Changing an antibody Fv against a bacterial propanoyl-CoA C-acyltransferase

The target is a bacterial propanoyl-CoA C-acyltransferase: MRQVVGYDITAEAAAMAYERAGIGPEDIPVVELHDCFTANELITYEALGLTPAGTAEKFIMDGENTYGGRVVTNPSGGLLSKGHPLGATGLAQCAELTWQLRGTAGGRQVEGARTALQHNLGIGSACVVTVYQAVD

The starting binder, with VH and VL each numbered sequentially: VH: EVQLVESGGGLVKPGGSLKLSCAASGFTFSDYSMSWVRQSPEKRLEWVAEVLDDGSGSYYPDTLTGRFTISRDNAKNTLYLEMTSLRSEDTAMYYCASFSDDFNYWGQGTLVTVSA VL: DIVMTQSPSSLAVSVGEKVTMSCRSSQSDIKIIPVNDPLAWFQQKPGQSPKMLIYWASNRYSGVPDRFTGSGSGTDFTLTISSVQAEDLAVYYCKQNLLGYTFGGGTKLEIK

A model of the two together, with the target as the first chain:
Amino acid sequence: MRQVVGYDITAEAAAMAYERAGIGPEDIPVVELHDCFTANELITYEALGLTPAGTAEKFIMDGENTYGGRVVTNPSGGLLSKGHPLGATGLAQCAELTWQLRGTAGGRQVEGARTALQHNLGIGSACVVTVYQAVD
Amino acid sequence: EVQLVESGGGLVKPGGSLKLSCAASGFTFSDYSMSWVRQSPEKRLEWVAEVLDDGSGSYYPDTLTGRFTISRDNAKNTLYLEMTSLRSEDTAMYYCASFSDDFNYWGQGTLVTVSA
Amino acid sequence: DIVMTQSPSSLAVSVGEKVTMSCRSSQSDIKIIPVNDPLAWFQQKPGQSPKMLIYWASNRYSGVPDRFTGSGSGTDFTLTISSVQAEDLAVYYCKQNLLGYTFGGGTKLEIK
């Protein structure tokens, strides 16, 4: 298997984010990913721990990454796959996940979401992983 | 050389409207999200609005009501801020800016004064 | 809902002295746990627009002198100027990118 650039960096960032938050990837019902709808999306699901290694293709084909599945991916529409998304990408992802956790996302609402995950690529292939948690 | 030049500021009465413009040059405008930030006479900085690089989404702080609308015209390399129902507390210097990790530029600002 | 609190509000130092200023973020109804802190520092000299000094808490923006150092994580961040120069007279603002953009109230640096 060819290793995609950034897998190890993404996996390390995800592990750190989960540890800091005191949760696991199984606790994430909604995610905003940087490179949605690309070959990197397959690798990203596995690197974030959202699906076991080697299973991302089946996860996607079974519709587990959309409404009615385990982890709704990019409810904002996935426009973040365009040319230069970095600064604006972070704000748009943050806004969507904030609306999701406040219950104010309207028709895009992931029912009962109390945690969310943001994945974004930064300067120089740096990986940004952020956990969002609703506070009661 | 990156340049952001704001215009359209001026003196306006409460309840009035203004449309600010920001002319961009020296970079590929359509690659970057753009923001408006204002600075009060007390020097407090406040983010007012942001529009995505392709214009498909716009974002505002929770503290602002629906009185301001950000938009862009990528064919003209121009950012806009339409302000309505202006109040005295909207008096500020309005800056056009881009806030990317490695791409940060601000214009010189255009002054909006809301006074009876 | 995030409030950025900067301290001190102002200070005056002599050229060559070390300056430290702080920025602290408040809690929100959403706990945000980033691996990389999206915290920036800006310098605004009299009569000028703000200019970025630091992004991601500790990365110097292009052309920023080595005497400027950003540090901290989570909710507590510091800007340090190791040896103040006369041209450093400015107001310094922190900005965070969590739940929208929020600026701190600023720290005014004066040169004696």

All structures and binding effects here are inferred by computation, not observed in experiments.

Round 1. Are VL I30->L, N36->T and G100->L together likely to make the binder stickier toward the target?

Result: Yes, likely stickier, and this design becomes the reference that later changes build on. VL L30 keeps the isoleucine's contacts with target T98 and L101 but loses R102 and Y132. VL T36 gives up faint contacts with target C127 and V128. VL L100 rests against target L91, which glycine only grazes. That added nonpolar contact may explain the gain, but no change is isolated.

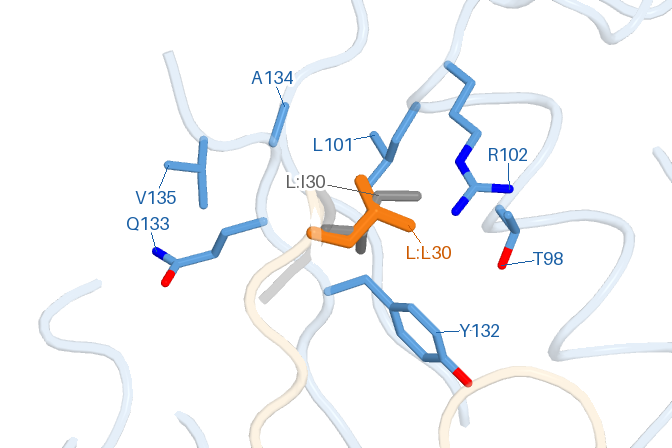
VL I30->L near target T98, L101, R102 and Y132, with the old side chain gray, the new one orange and target residues blue. These views use one predicted model apiece and draw its polar contacts as dashes; a bond that most other predictions lack is treated as absent in the text.

Round 2. Can you estimate whether VL D29->M improves, impairs or maintains binding?

Result: Likely impairs it greatly. VL D29 forms a salt bridge with target R102 and a backbone hydrogen bond with target V135. With methionine, the binder cannot be placed reliably, which suggests that the charge pair matters.

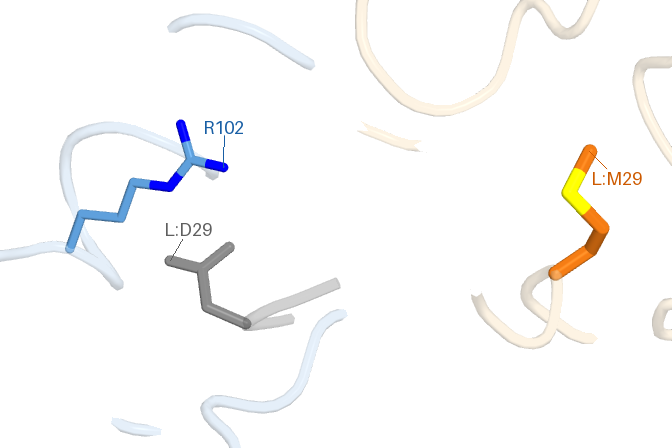
VL D29->M, laid onto the reference pose, beside target R102.

Round 3. With VL D29->L, does the binder become less sticky?

Result: Yes, it is predicted to be far less sticky. Again no dependable pose emerges. Leucine, like methionine, cannot pair with the positive charge of target R102, so nonpolar bulk seems a poor substitute for aspartate.

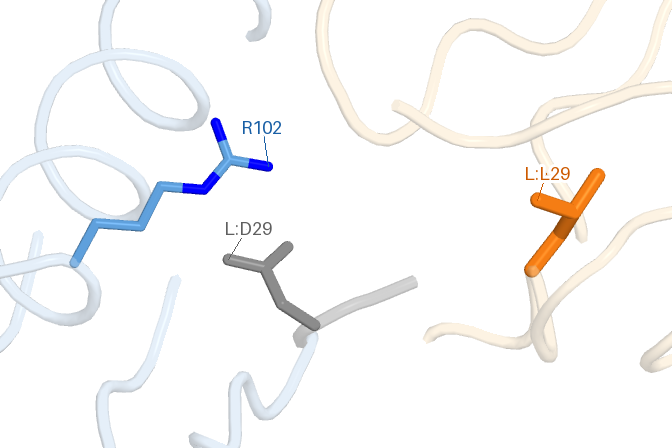
VL D29->L, laid onto the reference pose, beside target R102.

Round 4. Are VH L52->F, S100->I and D101->N likely to make the binder stickier?

Result: No, likely less sticky. VH F52 keeps target A88 but trades H84 for A92. VH I100 gains a contact with target L86, and VH N101 stays against target I123. The lost histidine contact or the lost charge could be responsible, but the contacts do not settle it.

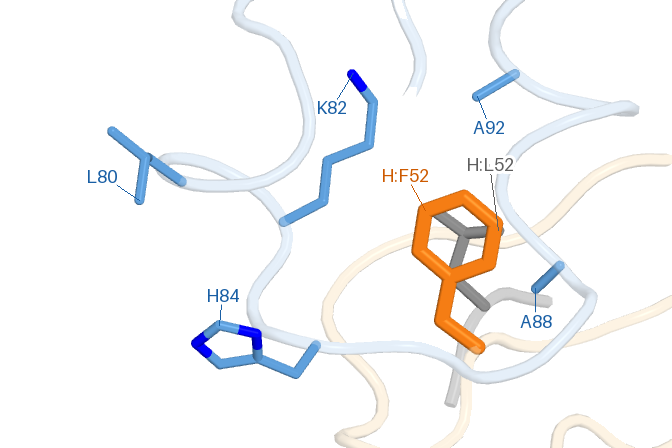
VH L52->F near target H84, A88 and A92.

Round 5. Would you expect VH S33->W with VL L30->I and T36->N to improve, impair or maintain binding?

Result: Likely impairs it greatly. VH S33 lies against target A88, whereas tryptophan meets H84 instead, and VH Y59 loses target W99. The VL changes restore starting residues, with I30 regaining target R102 and Y132. The large ring may disturb the VH fit, though the reversions could share the cost.

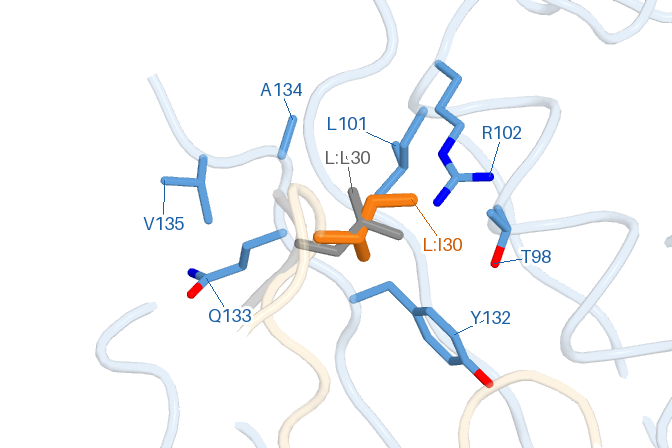
VL L30->I near target T98, L101, R102 and Y132.

Round 6. With VH S33->R, does the binder become less sticky?

Result: Yes, it is expected to be much less sticky. Arginine loses the serine's contact with target A88 and only brushes T89. A long, charged side chain probably fits poorly where a small one sits close to the target.

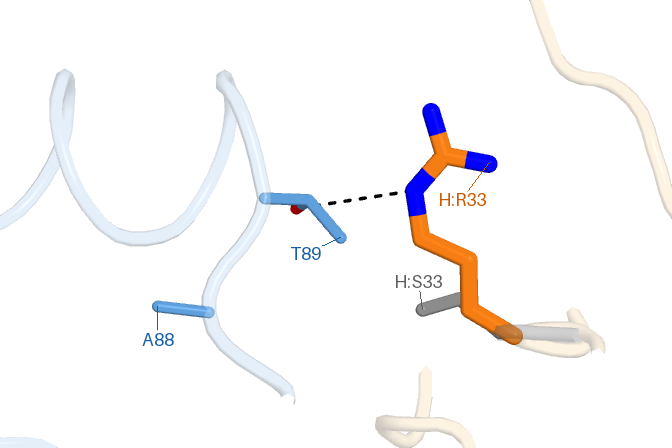
VH S33->R near target A88 and T89.

Round 7. Is VH D53->E with VL L30->V and P34->Y likely to make the binder stickier?

Result: No, likely far less sticky. In the reference, VH D53 hydrogen-bonds to target H84, VL L30 touches target T98 and L101, and VL P34 lies on target T130 while its backbone bonds to target R20. The variant has no trustworthy pose. Replacing the rigid proline might loosen CDR-L1, but any of the changes could be at fault.

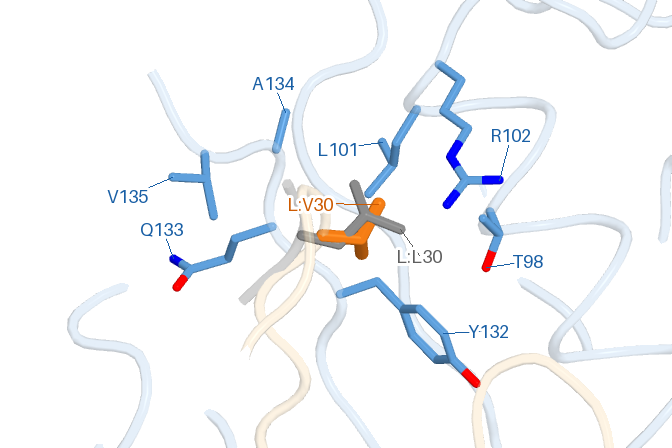
VL L30->V near target T98, L101 and Y132.

Round 8. Can you estimate whether VL K31->V improves, impairs or maintains binding?

Result: Likely maintains it, and the reference keeps lysine. Both residues form a backbone hydrogen bond with target Q133, and valine adds a contact with target V135 to no clear benefit. This position appears to work mainly through its backbone.

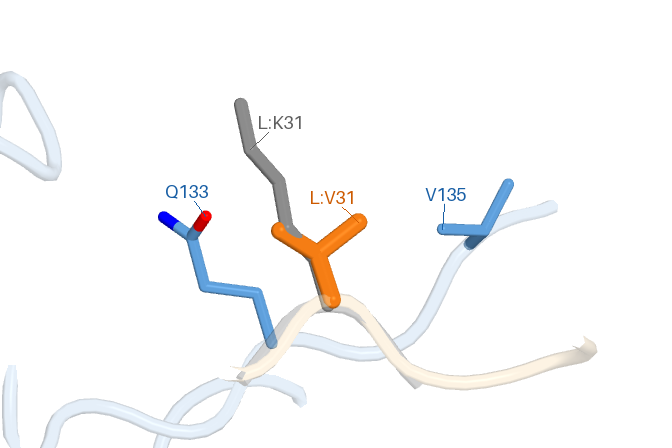
VL K31->V near target Q133 and V135.

Round 9. With VH S33->R, VH Y59->R and VL L30->N, does the binder become less sticky?

Result: Yes, it is predicted to be far less sticky. The old residues touch target A88 and the helix spanning L91 to L101, and the variant yields no reliable complex. Charged and polar groups probably suit this largely nonpolar surface badly. However, VH S33->R is already costly alone, so the share of the other changes is unknown.

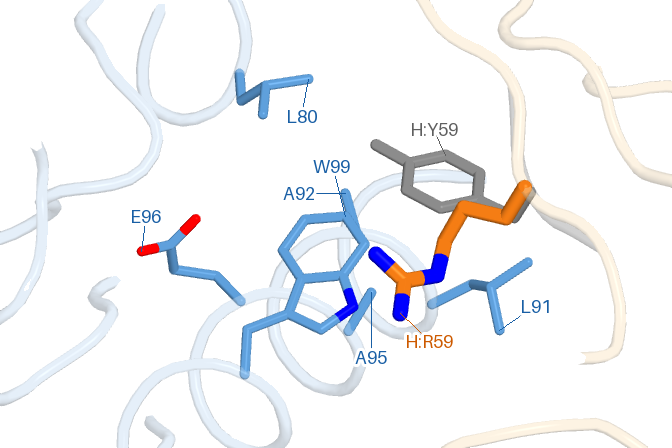
VH Y59->R, laid onto the reference pose, near target L91, A92, A95 and W99.

Round 10. Is VL L100->E likely to make the binder stickier?

Result: No, likely less sticky. Leucine presses against target L91, while glutamate finds no lasting partner. A carboxylate prefers water to a hydrocarbon neighbor, so this supports the idea that the leucine pair from round 1 is useful.

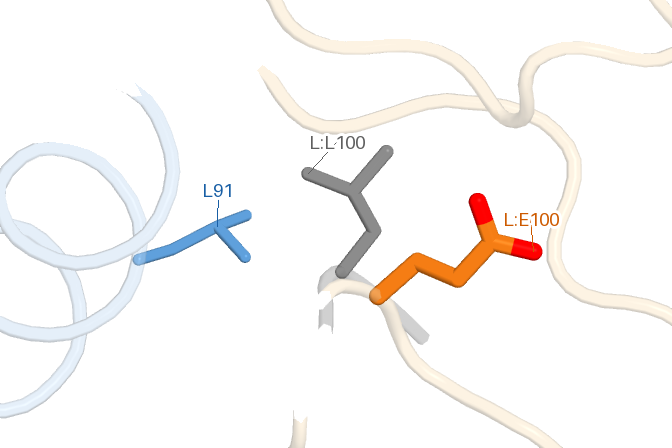
VL L100->E beside target L91.

Round 11. Would you expect the combination of VL L30->V, L99->V and Y101->F to improve, impair or maintain binding?

Result: Likely impairs it greatly. VL V30 keeps target L101 but swaps T98 for Y132. VL V99 keeps target T98 and adds C94, VL F101 stays on target L91, and VL D1 gains a salt bridge with target R102. These contacts do not explain so large a drop.

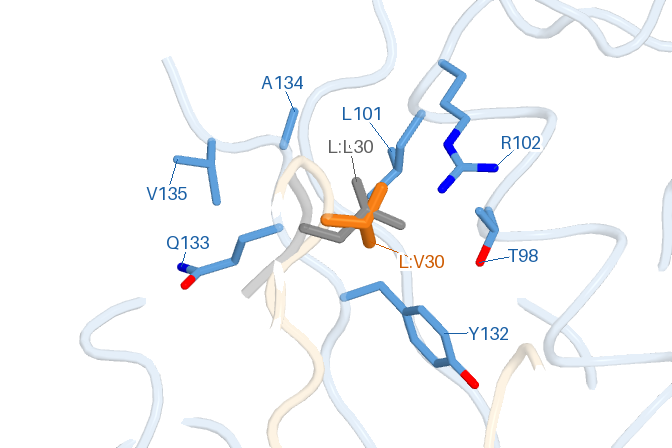
VL L30->V near target T98, L101, R102 and Y132.

Round 12. With VH L52->V, VH S100->L and VL V35->W, does the binder become less sticky?

Result: Yes, it is modelled as much less sticky. VL W35 retains the valine's contacts and adds target C127 and V128, while VH L100 reaches target G87 and I123. But VH V52 loses target H84 and A88, and VH D101 loses target I123. Those losses, or crowding by the larger side chains, may outweigh the additions.

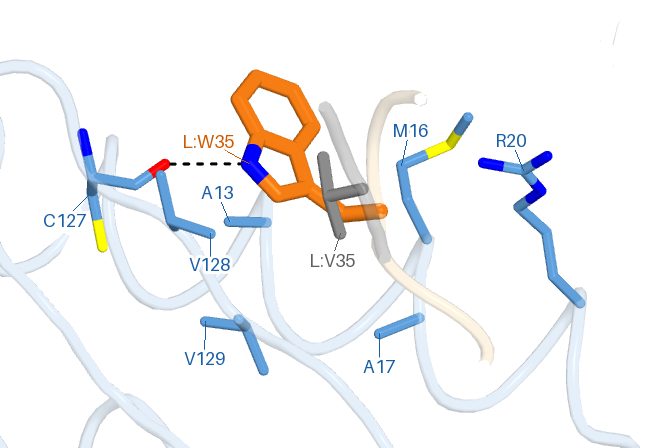
VL V35->W among target A13, M16, A17, R20 and C127 to V129.

Round 13. Is VH Y59->L likely to make the binder stickier?

Result: No, likely far less sticky. Tyrosine spans target L91, A92, A95 and W99 along a helix, while leucine reaches only L91. Being nonpolar is apparently not enough here, and the breadth of the aromatic ring seems to matter.

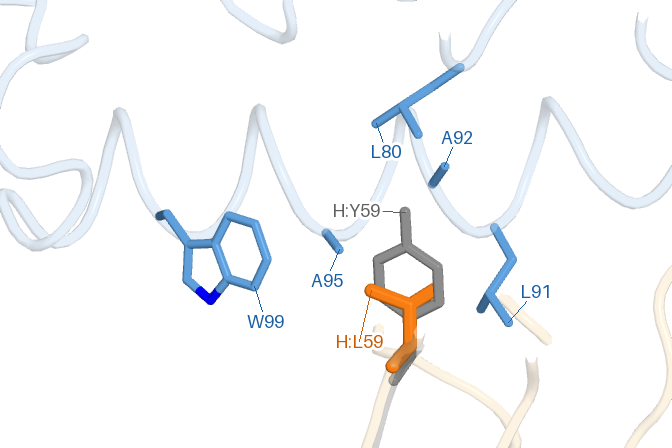
VH Y59->L near target L91, A92, A95 and W99.

Round 14. Can you estimate whether VH E50->R improves, impairs or maintains binding?

Result: Likely impairs it greatly. Glutamate lies against target L91, and with arginine no credible pose is found. The longer, positively charged side chain may be hard to accommodate among the binder residues gathered around that leucine.

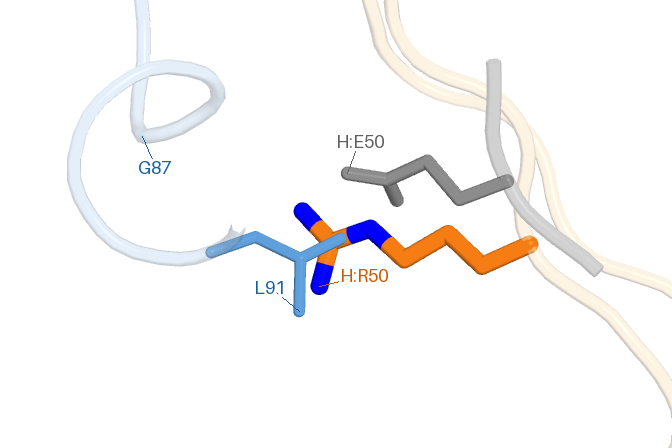
VH E50->R near target G87 and L91.

Round 15. With VH D101->A, VL V35->P and VL L98->Y, does the binder become less sticky?

Result: Yes, it is predicted to be less sticky. VH A101 still meets target I123, and VL Y98, like leucine, only skims target C94 and Y132. VL P35 touches target R20 and V128 but loses A13, M16, A17 and the hydrogen bonds to R20 and V129. Proline has no backbone NH to donate, making it a plausible though unproven cause.

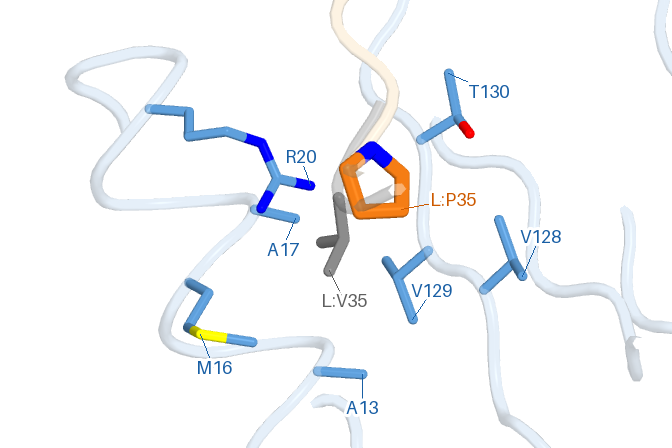
VL V35->P among target A13, M16, A17, R20, V128 and V129.

Round 16. Is VH E50->A likely to make the binder stickier?

Result: No, likely unchanged, and the reference keeps glutamate. The contact with target L91 becomes faint at little apparent cost. The trouble in round 14 therefore probably comes from arginine's size or positive charge more than from losing the acid.

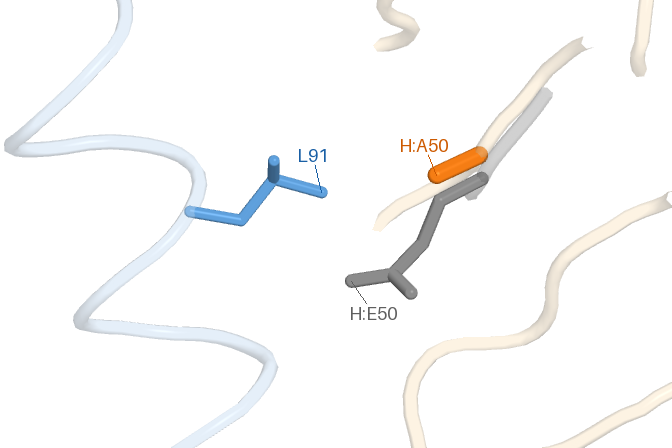
VH E50->A beside target L91.

Round 17. Would you expect VL N97->A to improve, impair or maintain binding?

Result: Likely improves it, and this design becomes the reference. Neither residue holds a consistent contact with the target, although elsewhere VH D53 now also nestles against target H84. The effect may be indirect, perhaps through the shape of CDR-L3, but the contacts leave the cause open.

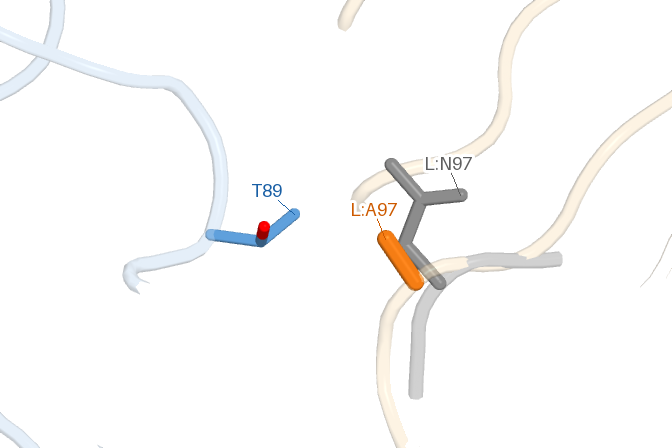
VL N97->A shown with target T89.

The best design overall carries VL I30->L, N36->T and G100->L from round 1 and VL N97->A from round 17. It is predicted to bind far better than the start, with moderate confidence in its modelled interface.

Its sequence is: VH: EVQLVESGGGLVKPGGSLKLSCAASGFTFSDYSMSWVRQSPEKRLEWVAEVLDDGSGSYYPDTLTGRFTISRDNAKNTLYLEMTSLRSEDTAMYYCASFSDDFNYWGQGTLVTVSA VL: DIVMTQSPSSLAVSVGEKVTMSCRSSQSDLKIIPVTDPLAWFQQKPGQSPKMLIYWASNRYSGVPDRFTGSGSGTDFTLTISSVQAEDLAVYYCKQALLLYTFGGGTKLEIK

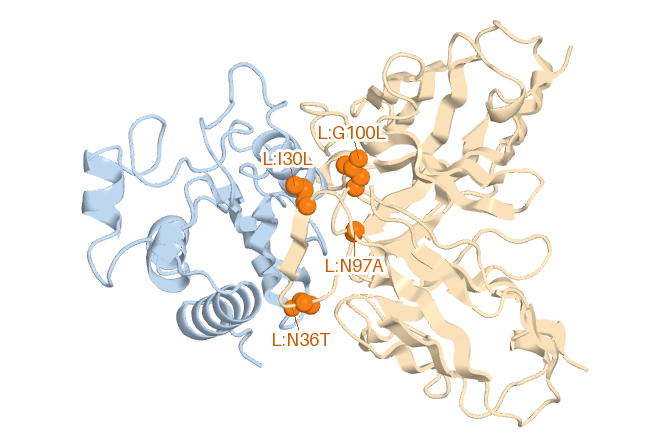
The whole final complex, with the target pale blue, the binder pale orange and the side chains that differ from the start as orange spheres.

Against this target, the predictions favor a CDR-L1 that runs along the target strand, with backbone hydrogen bonds from VL K31, I33 and V35 to target Q133, V131 and V129. They favor aspartate at VL 29, facing target R102, and the best design has leucine at VL 30 and a compact valine at VL 35. VL 31 accepts either lysine or valine.

On the target helix that begins at L91, they favor a broad aromatic side chain at VH 59 and a nonpolar leucine at VL 100, alongside VH W47, VL L99 and VL Y101. Small residues are preferred at VH 33 and VL 97.

The predictions argue against nonpolar replacements at VL 29, arginine at VH 33 or VH 50, leucine at VH 59 and glutamate at VL 100. Tyrosine at VL 34 and proline or tryptophan at VL 35 also call for caution, though they are seen only together with other changes.